Nanobody design against a viral JAB domain-containing protein

The surface this nanobody covers on its target, a viral JAB domain-containing protein, is mostly helical, with adjoining loops and a little exposed strand. All structures and binding outcomes here are computational estimates, and none has been measured.

Target sequence: MQDFRRDFEAHARQQFPSEACGVIVDGKYWRCRNIADDPTQDFVLDPRDYAVASFYGKIEAVVHSHPQGGIASAVDHCSCVETKTPWHIWSMPDDTWITIEP

Starting nanobody: QVQLVESGGGSVQAGGSLRLSCAASGSISSNFLMAWFRQAPGKGREGVAVINRIKSYGDAVKGRFTISQDNAKNTLYLQMNSLKPEDTAMYYCAAIETRISSSRVGFGVTPYYWGQGTQVTVSS

Structure prediction before any mutation:
């Protein structure tokens, strides 16, 4: 598996209409639970899943889906800056990927 | 404060078994993940096993090592079977504090607490 996007898209389809989320470690996608109060409108990446992913290597990026589409929100940009890592976002209705930088 | 003390290390021939123990003391709560790491001479520290909702293992030890936890004794275990010379390393118990922050990501992954380590040496 060379493309984390395929693995993420499978995860996101399974979680629809909730936002899926996870991280990239060593070029590979690592699934995390979305523990937001309303996971259809937001995501909060489960810190225990994050810790398990970081167990295997450096967190290279954060990934999440927009089941309703749209661009990266102001909250996405602020959170990306806080994590100091790139974020990859899949807009599901448009089938497009967006990358934002911290 | 979290204190971790490993025991059970030693020398064994290839194919043998060892069981490591880690006694945890101090303020351990449900916000902690317990894990085993190892470090061979001249190499970086690598993950061996971690307990979350399920048990996860590094590829090199999968099927041979088993992590377990006895909450009543506040003790973490690593059962190591079918040992190989490449398993030779200092083995460390770790506690990972995973408090949820107000942020979406990153602030919930906080300090690692490490034991002093226990040496495992596997001869051919």
């Amino acid at each position: 598996m060379q493309d984390f996007r395929r693995d993420f898209e499978a995860h996101a389809r399974q979680q629809f209409p909730s936002e899926a989320c996870g991280v990239i470690v060593d070029g590979k996608y690592w699934r995390c639970r979305n523990i937001a109060d309303d996971p259809t409108q937001d995501f909060v990446l489960d810190p225990r899943d994050y810790a398990v992913a970081s167990f295997y290597g450096k967190i290279e990026a954060v990934v999440h889906s927009h089941p309703q589409g749209g661009i990266a929100s102001a909250v996405d940009h602020c959170s990306c800056v806080e994590t100091k890592t790139p974020w990859h976002i899949w807009s599901m209705p448009d089938d497009t990927w967006i990358t934002i930088e911290p | 404060q979290v204190q971790l003390v490993e025991s059970g290390g030693g020398s064994v021939q290839a194919g043998g078994s060892l069981r490591l123990s880690c006694a945890a003391s101090g303020s351990i709560s449900s916000n902690f993940l317990m894990a085993w790491f190892r470090q061979a001479p001249g190499k970086g520290r690598e993950g061996v096993a971690v307990i979350n909702r399920i048990k996860s293992y590094g590829d090199a030890v999968k099927g041979r090592f088993t992590i377990s936890q006895d909450n009543a004794k506040n003790t973490l275990y690593l059962q190591m079977n079918s040992l190989k010379p490449e398993d030779t390393a200092m083995y460390y118990c770790a506690a990972i504090e995973t408090r949820i922050s107000s942020s979406r990501v990153g602030f919930g992954v906080t300090p690692y607490y490490w034991g002093q380590g226990t040496q495992v040496t596997v001869s051919s």

Residues are numbered sequentially along each chain, without an antibody numbering scheme. Every change is in the binder and is judged against the working design, the best so far, initially the starting nanobody.

What happens with N52L/G106S, in CDR2 and CDR3?

Prediction: Binding is weaker, and the variant is set aside. Binder N52 hydrogen-bonds to target R48 and D49, which a leucine side chain cannot do, while G106 only grazes target Y50. The variant has no reliable placement, so its contacts are unknown.

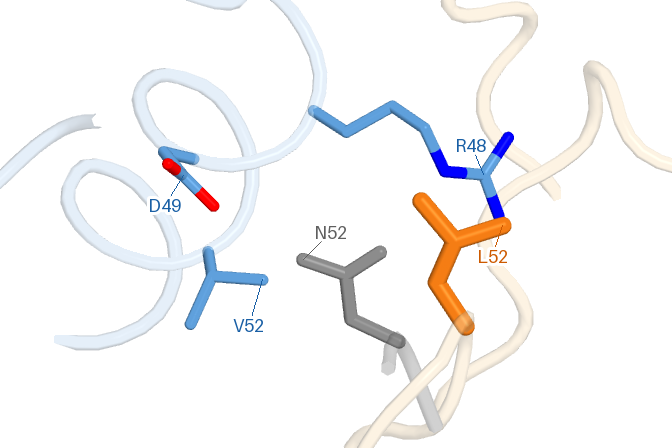
N52L overlaid on the working design's pose near target R48, D49 and V52, with the old side chain gray, the new one orange and target residues blue. Dashes in these pictures mark polar contacts in a single prediction; the text goes by what most predictions agree on, which may be fewer bonds.

How does N52Q/V109F, in the same loops, compare?

Prediction: It also ranks worse. Glutamine lengthens the binder's hydrogen-bonding side chain at 52, and phenylalanine adds bulk where V109 rests against target A51. Either might crowd the interface, but the model settles on no convincing complex.

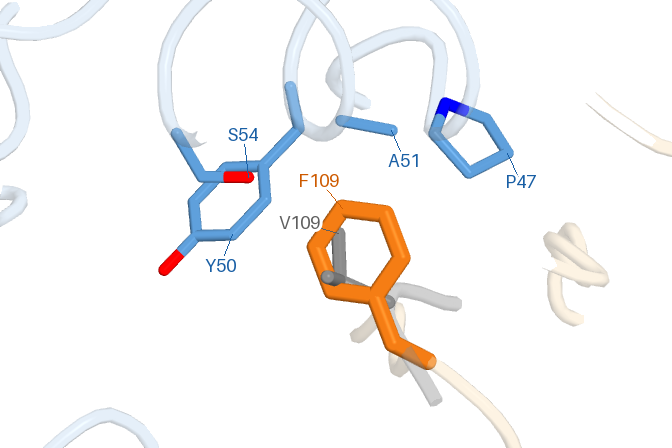
V109F overlaid on the working design's pose beside target P47, Y50, A51 and S54.

What does L33V/R53D do in CDR1 and CDR2?

Prediction: The pair is predicted to improve binding and becomes the working design. Binder R53 formed salt bridges with target D46 and D49 but lay against the like-charged target R33. Aspartate pairs with R33 instead, plausibly relieving repulsion. Binder V33 keeps leucine's contact with target R48 and adds A51. Some hydrogen bonds disappear elsewhere, while binder Y112 gains bonds to the backbone of target S54 and F55.

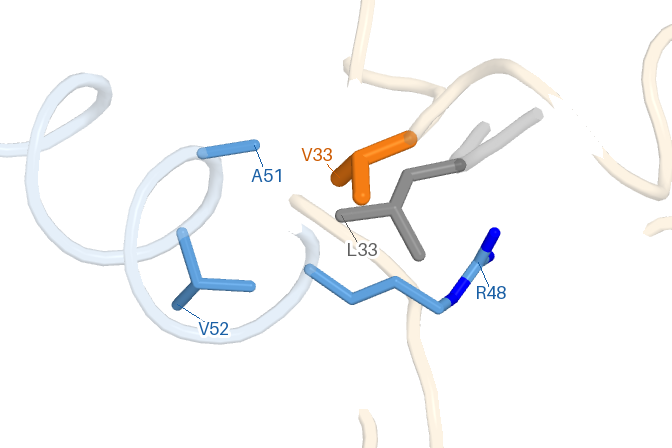
L33V beside target R48, A51 and V52.

What follows from S56T/S102T, in CDR2 and CDR3?

Prediction: The predicted effect is strongly negative. The binder's serines only brush target Y56 and E82, respectively, and threonine adds just a methyl group to each. No dependable pose emerges, and the old contacts do not explain so large a loss.

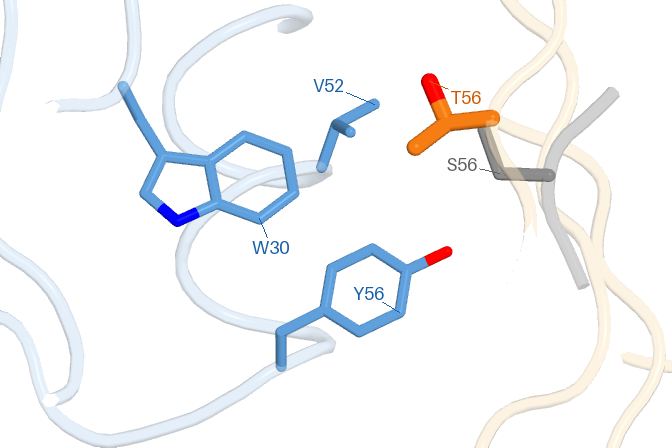
S56T near target W30, V52 and Y56.

How does N52S/S56D, within CDR2, fare?

Prediction: This variant is expected to be a stronger binder and is carried forward. Binder D56 hydrogen-bonds to and lies against target Y56, a good partner for a carboxylate. Binder S52 gives up asparagine's bond to target R48, but D53 now forms a salt bridge with that arginine, perhaps because the smaller neighbour leaves room.

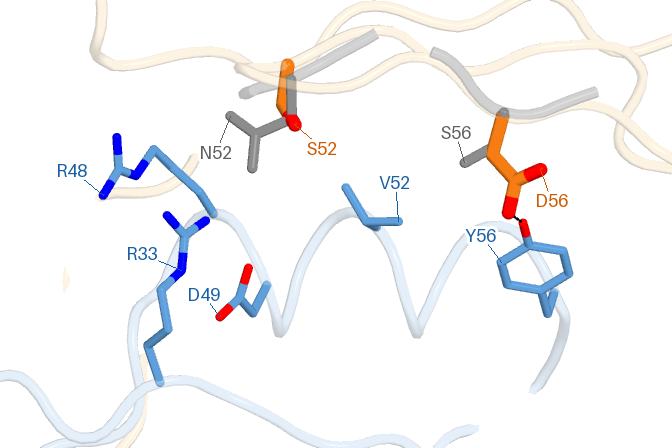
N52S/S56D among target R33, R48, D49, V52 and Y56.

What about D56I/I96A, in CDR2 and CDR3?

Prediction: Binding is much weaker. Isoleucine cannot keep the binder's hydrogen bond to target Y56 and only skims target V52. Shortening binder I96 shifts its contact from target A51 to F55, which binder V50 no longer touches. Both the lost bond and the repacking may contribute.

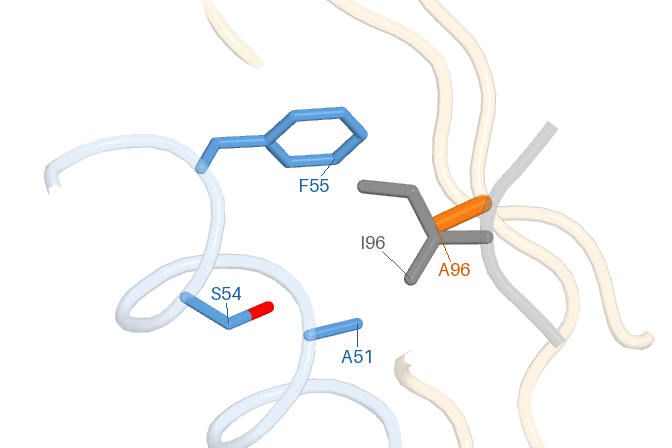
I96A beside target A51, S54 and F55.

What is the effect of I96H/R104L in CDR3?

Prediction: It ranks far worse, with no trustworthy pose. Binder R104 forms salt bridges with target D42 and D76 and lies against F43 and V75, and leucine cannot supply its charge. Histidine also brings polarity to where binder I96 meets the methyl group of target A51.

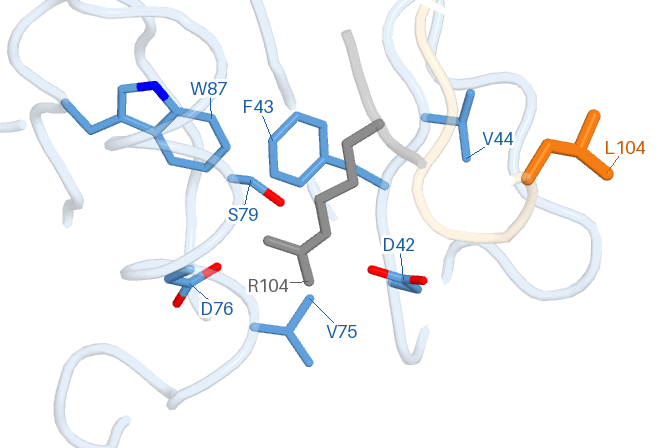
R104L overlaid on the working design's pose among target D42, F43, V75 and D76.

How does V50L/F107I, in CDR2 and CDR3, turn out?

Prediction: The pair is predicted to impair binding severely. Binder L50 retains target V52 and F55 and reaches Y56, but binder D56 stops packing against that tyrosine. Binder F107 lay against target Y50 and T83, whereas isoleucine merely grazes E82. Losing the ring's broad surface may be costly.

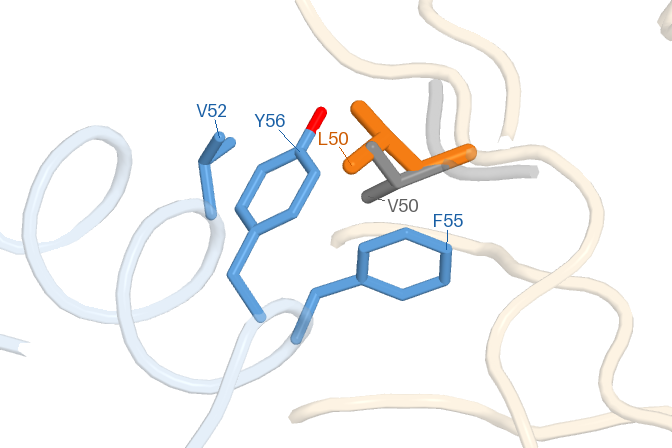
V50L beside target V52, F55 and Y56.

What comes of T98W/I100P in CDR3?

Prediction: Binding is weaker. Binder W98 adds target R48 to threonine's contact with P47, but binder V33 loses R48. Proline at 100 largely gives up isoleucine's hold on target P47 and may constrain the loop.

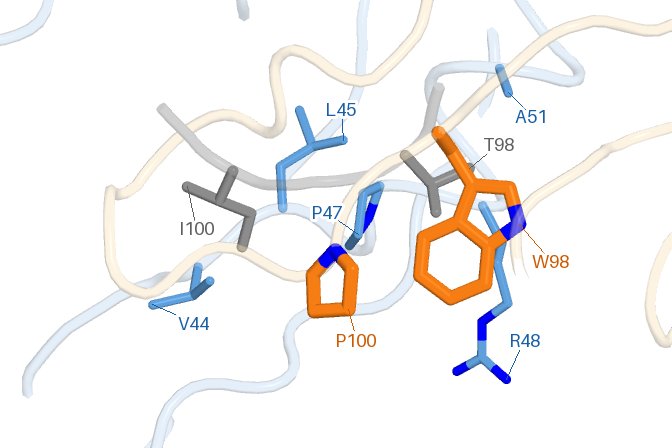
T98W/I100P near target L45, P47, R48 and A51.

How does V50H/R104W, in CDR2 and CDR3, rank?

Prediction: It ranks far worse and cannot be placed reliably. Histidine puts a polar ring where binder V50 meets nonpolar target V52 and F55. Tryptophan offers surface but lacks arginine's charge for target D42 and D76.

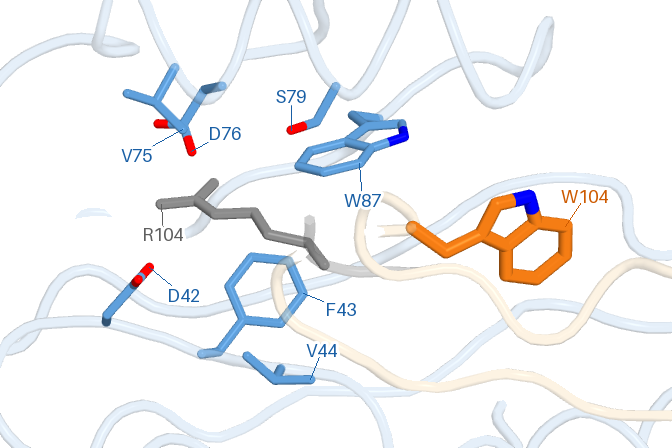
R104W overlaid on the working design's pose among target D42, F43, V75 and D76.

What does D56Y/G106D do in those two loops?

Prediction: The predicted effect is negative. The binder's new tyrosine settles against target W30 and V52, abandoning the hydrogen bond to target Y56. Aspartate at binder 106, where glycine had no consistent contact, only brushes target Y50 and gains no partner for its charge.

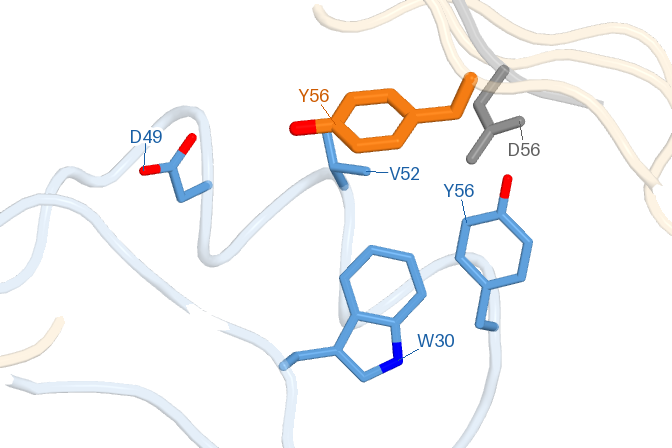
D56Y near target W30, D49, V52 and Y56.

What happens with I54Y/T98L, in CDR2 and CDR3?

Prediction: Binding is stronger, and this becomes the working design. Binder I54 had no lasting contact, whereas tyrosine hydrogen-bonds to target D49 and rests against V52, using both hydroxyl and ring. Binder L98 spans target P47 and R48, although I100 loses P47. Either change, or both, could account for the gain.

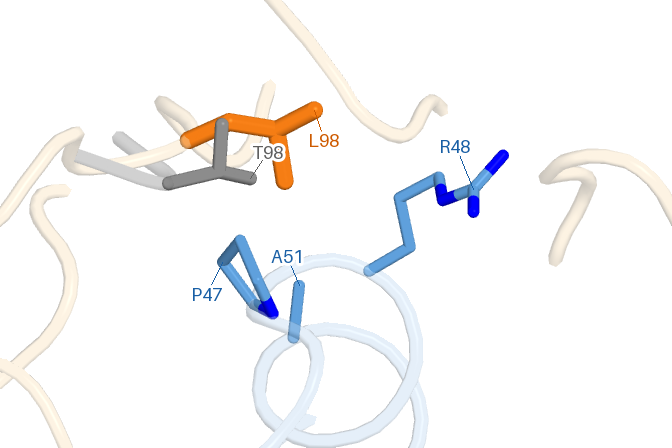
T98L beside target P47, R48 and A51.

How does S103R/Y112G, in CDR3, compare?

Prediction: It is expected to be a weaker binder. Binder R103 gains a salt bridge with target E82, which serine only grazed. Glycine, however, removes the hydrogen bonds from binder Y112 to target S54 and F55, and binder V105 loses target V62. These losses apparently outweigh the new charge pair.

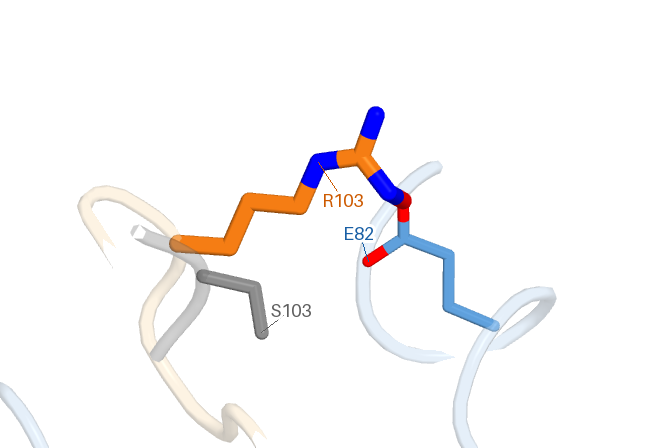
S103R beside target E82.

What about V50Y/G106V, in CDR2 and CDR3?

Prediction: Binding is far weaker, with no credible pose. Tyrosine may be too large for the binder's site against target V52 and F55. Valine could restrict the loop at binder G106, which only just reaches target T83.

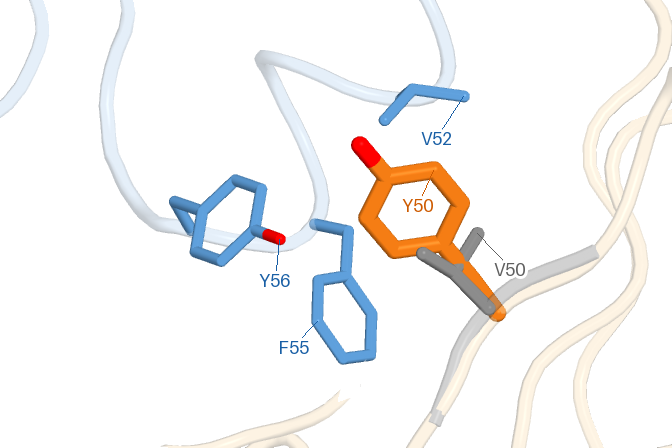
V50Y overlaid on the working design's pose beside target V52, F55 and Y56.

What follows from G106N/Y112L in CDR3?

Prediction: The variant ranks worse. Binder L112 lies against target F55 but cannot reproduce tyrosine's hydrogen bonds, and N106 only skims target P47. Binder V33 and I96 also gain contact with F55, seemingly too little to compensate.

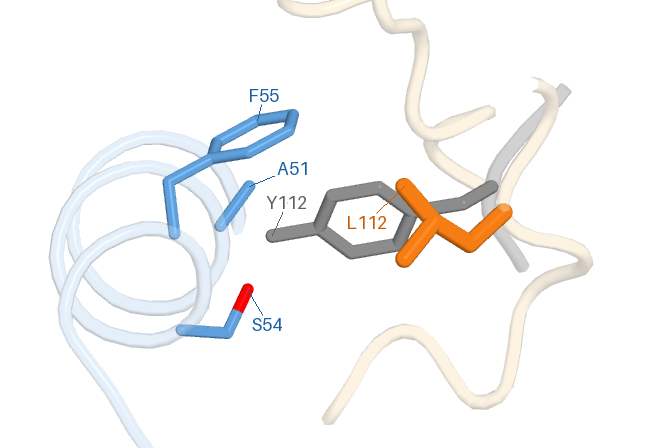
Y112L near target A51, S54 and F55.

How does Y54E/R104L, in CDR2 and CDR3, fare?

Prediction: It is predicted to impair binding. Binder E54 loses tyrosine's contacts with target D49 and V52, perhaps repelled by the aspartate. Binder L104 keeps only target V75, losing the salt bridges and the backbone bond to L45. Binder D56 also loses its hydrogen bond to target Y56.

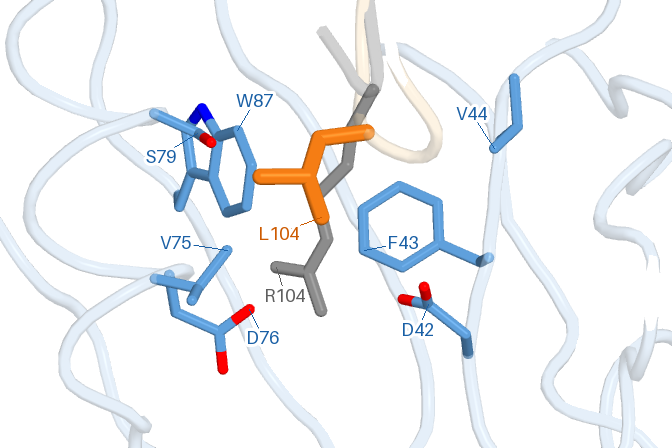
R104L among target D42, F43, V75 and D76.

What is the effect of L98I/Y112M in CDR3?

Prediction: Binding is weaker. Binder I98, branched nearer the backbone, keeps target P47 but loses R48. Binder M112 touches target S54 without tyrosine's hydrogen bonds, again suggesting that nonpolar contact is a poor substitute here.

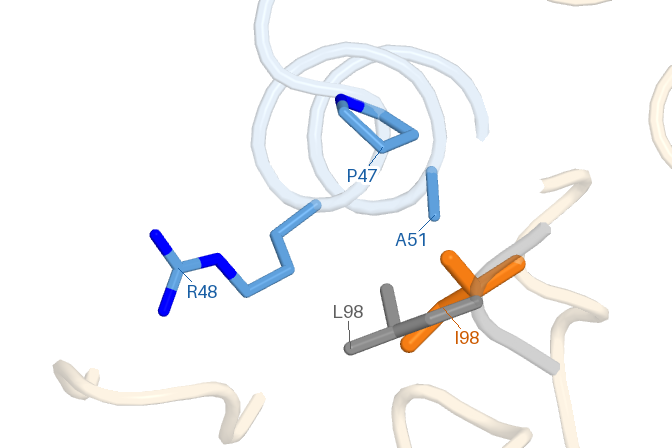
L98I beside target P47, R48 and A51.

The best design overall carries L33V/N52S/R53D/I54Y/S56D/T98L. Its predicted binding is much stronger than that of the starting nanobody, and its interface is modelled with confidence.

Final nanobody: QVQLVESGGGSVQAGGSLRLSCAASGSISSNFVMAWFRQAPGKGREGVAVISDYKDYGDAVKGRFTISQDNAKNTLYLQMNSLKPEDTAMYYCAAIELRISSSRVGFGVTPYYWGQGTQVTVSS

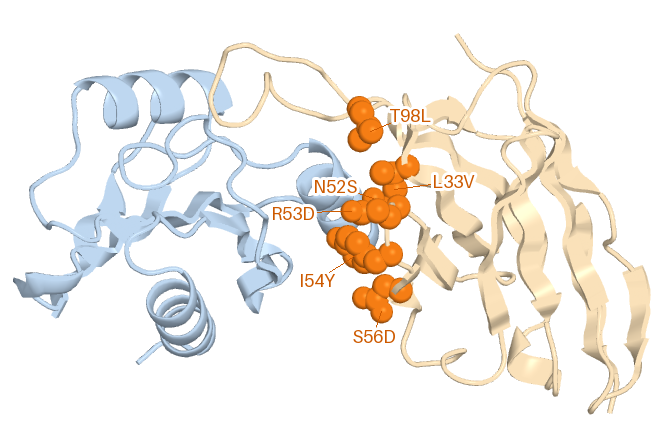
The whole final complex, with the target pale blue, the binder pale orange and side chains that differ from the start as orange spheres.

Because changes came in pairs, preferences at single positions are inferences. Along the target helix from P47 to Y56, the predictions favor compact nonpolar side chains: binder V33 and I96 on target A51, V50 on V52 and F55, and L98 on P47 and R48. Binder A35 and F37 also cover target F55. Around these they favor matched polar groups: binder D53 for target R33 and R48, Y54 for D49, D56 for Y56, and Y112 for S54 and F55.

In CDR3 they also favor keeping R104 between target D42 and D76, and aromatic F107. Binder V105, never varied, fills a largely nonpolar site formed by target L45, Y50, V62, T83 and W87. The predictions argue against enlarging binder V50, replacing G106, removing the charge at 104, or trading the hydrogen bonds at 56 and 112 for packing alone.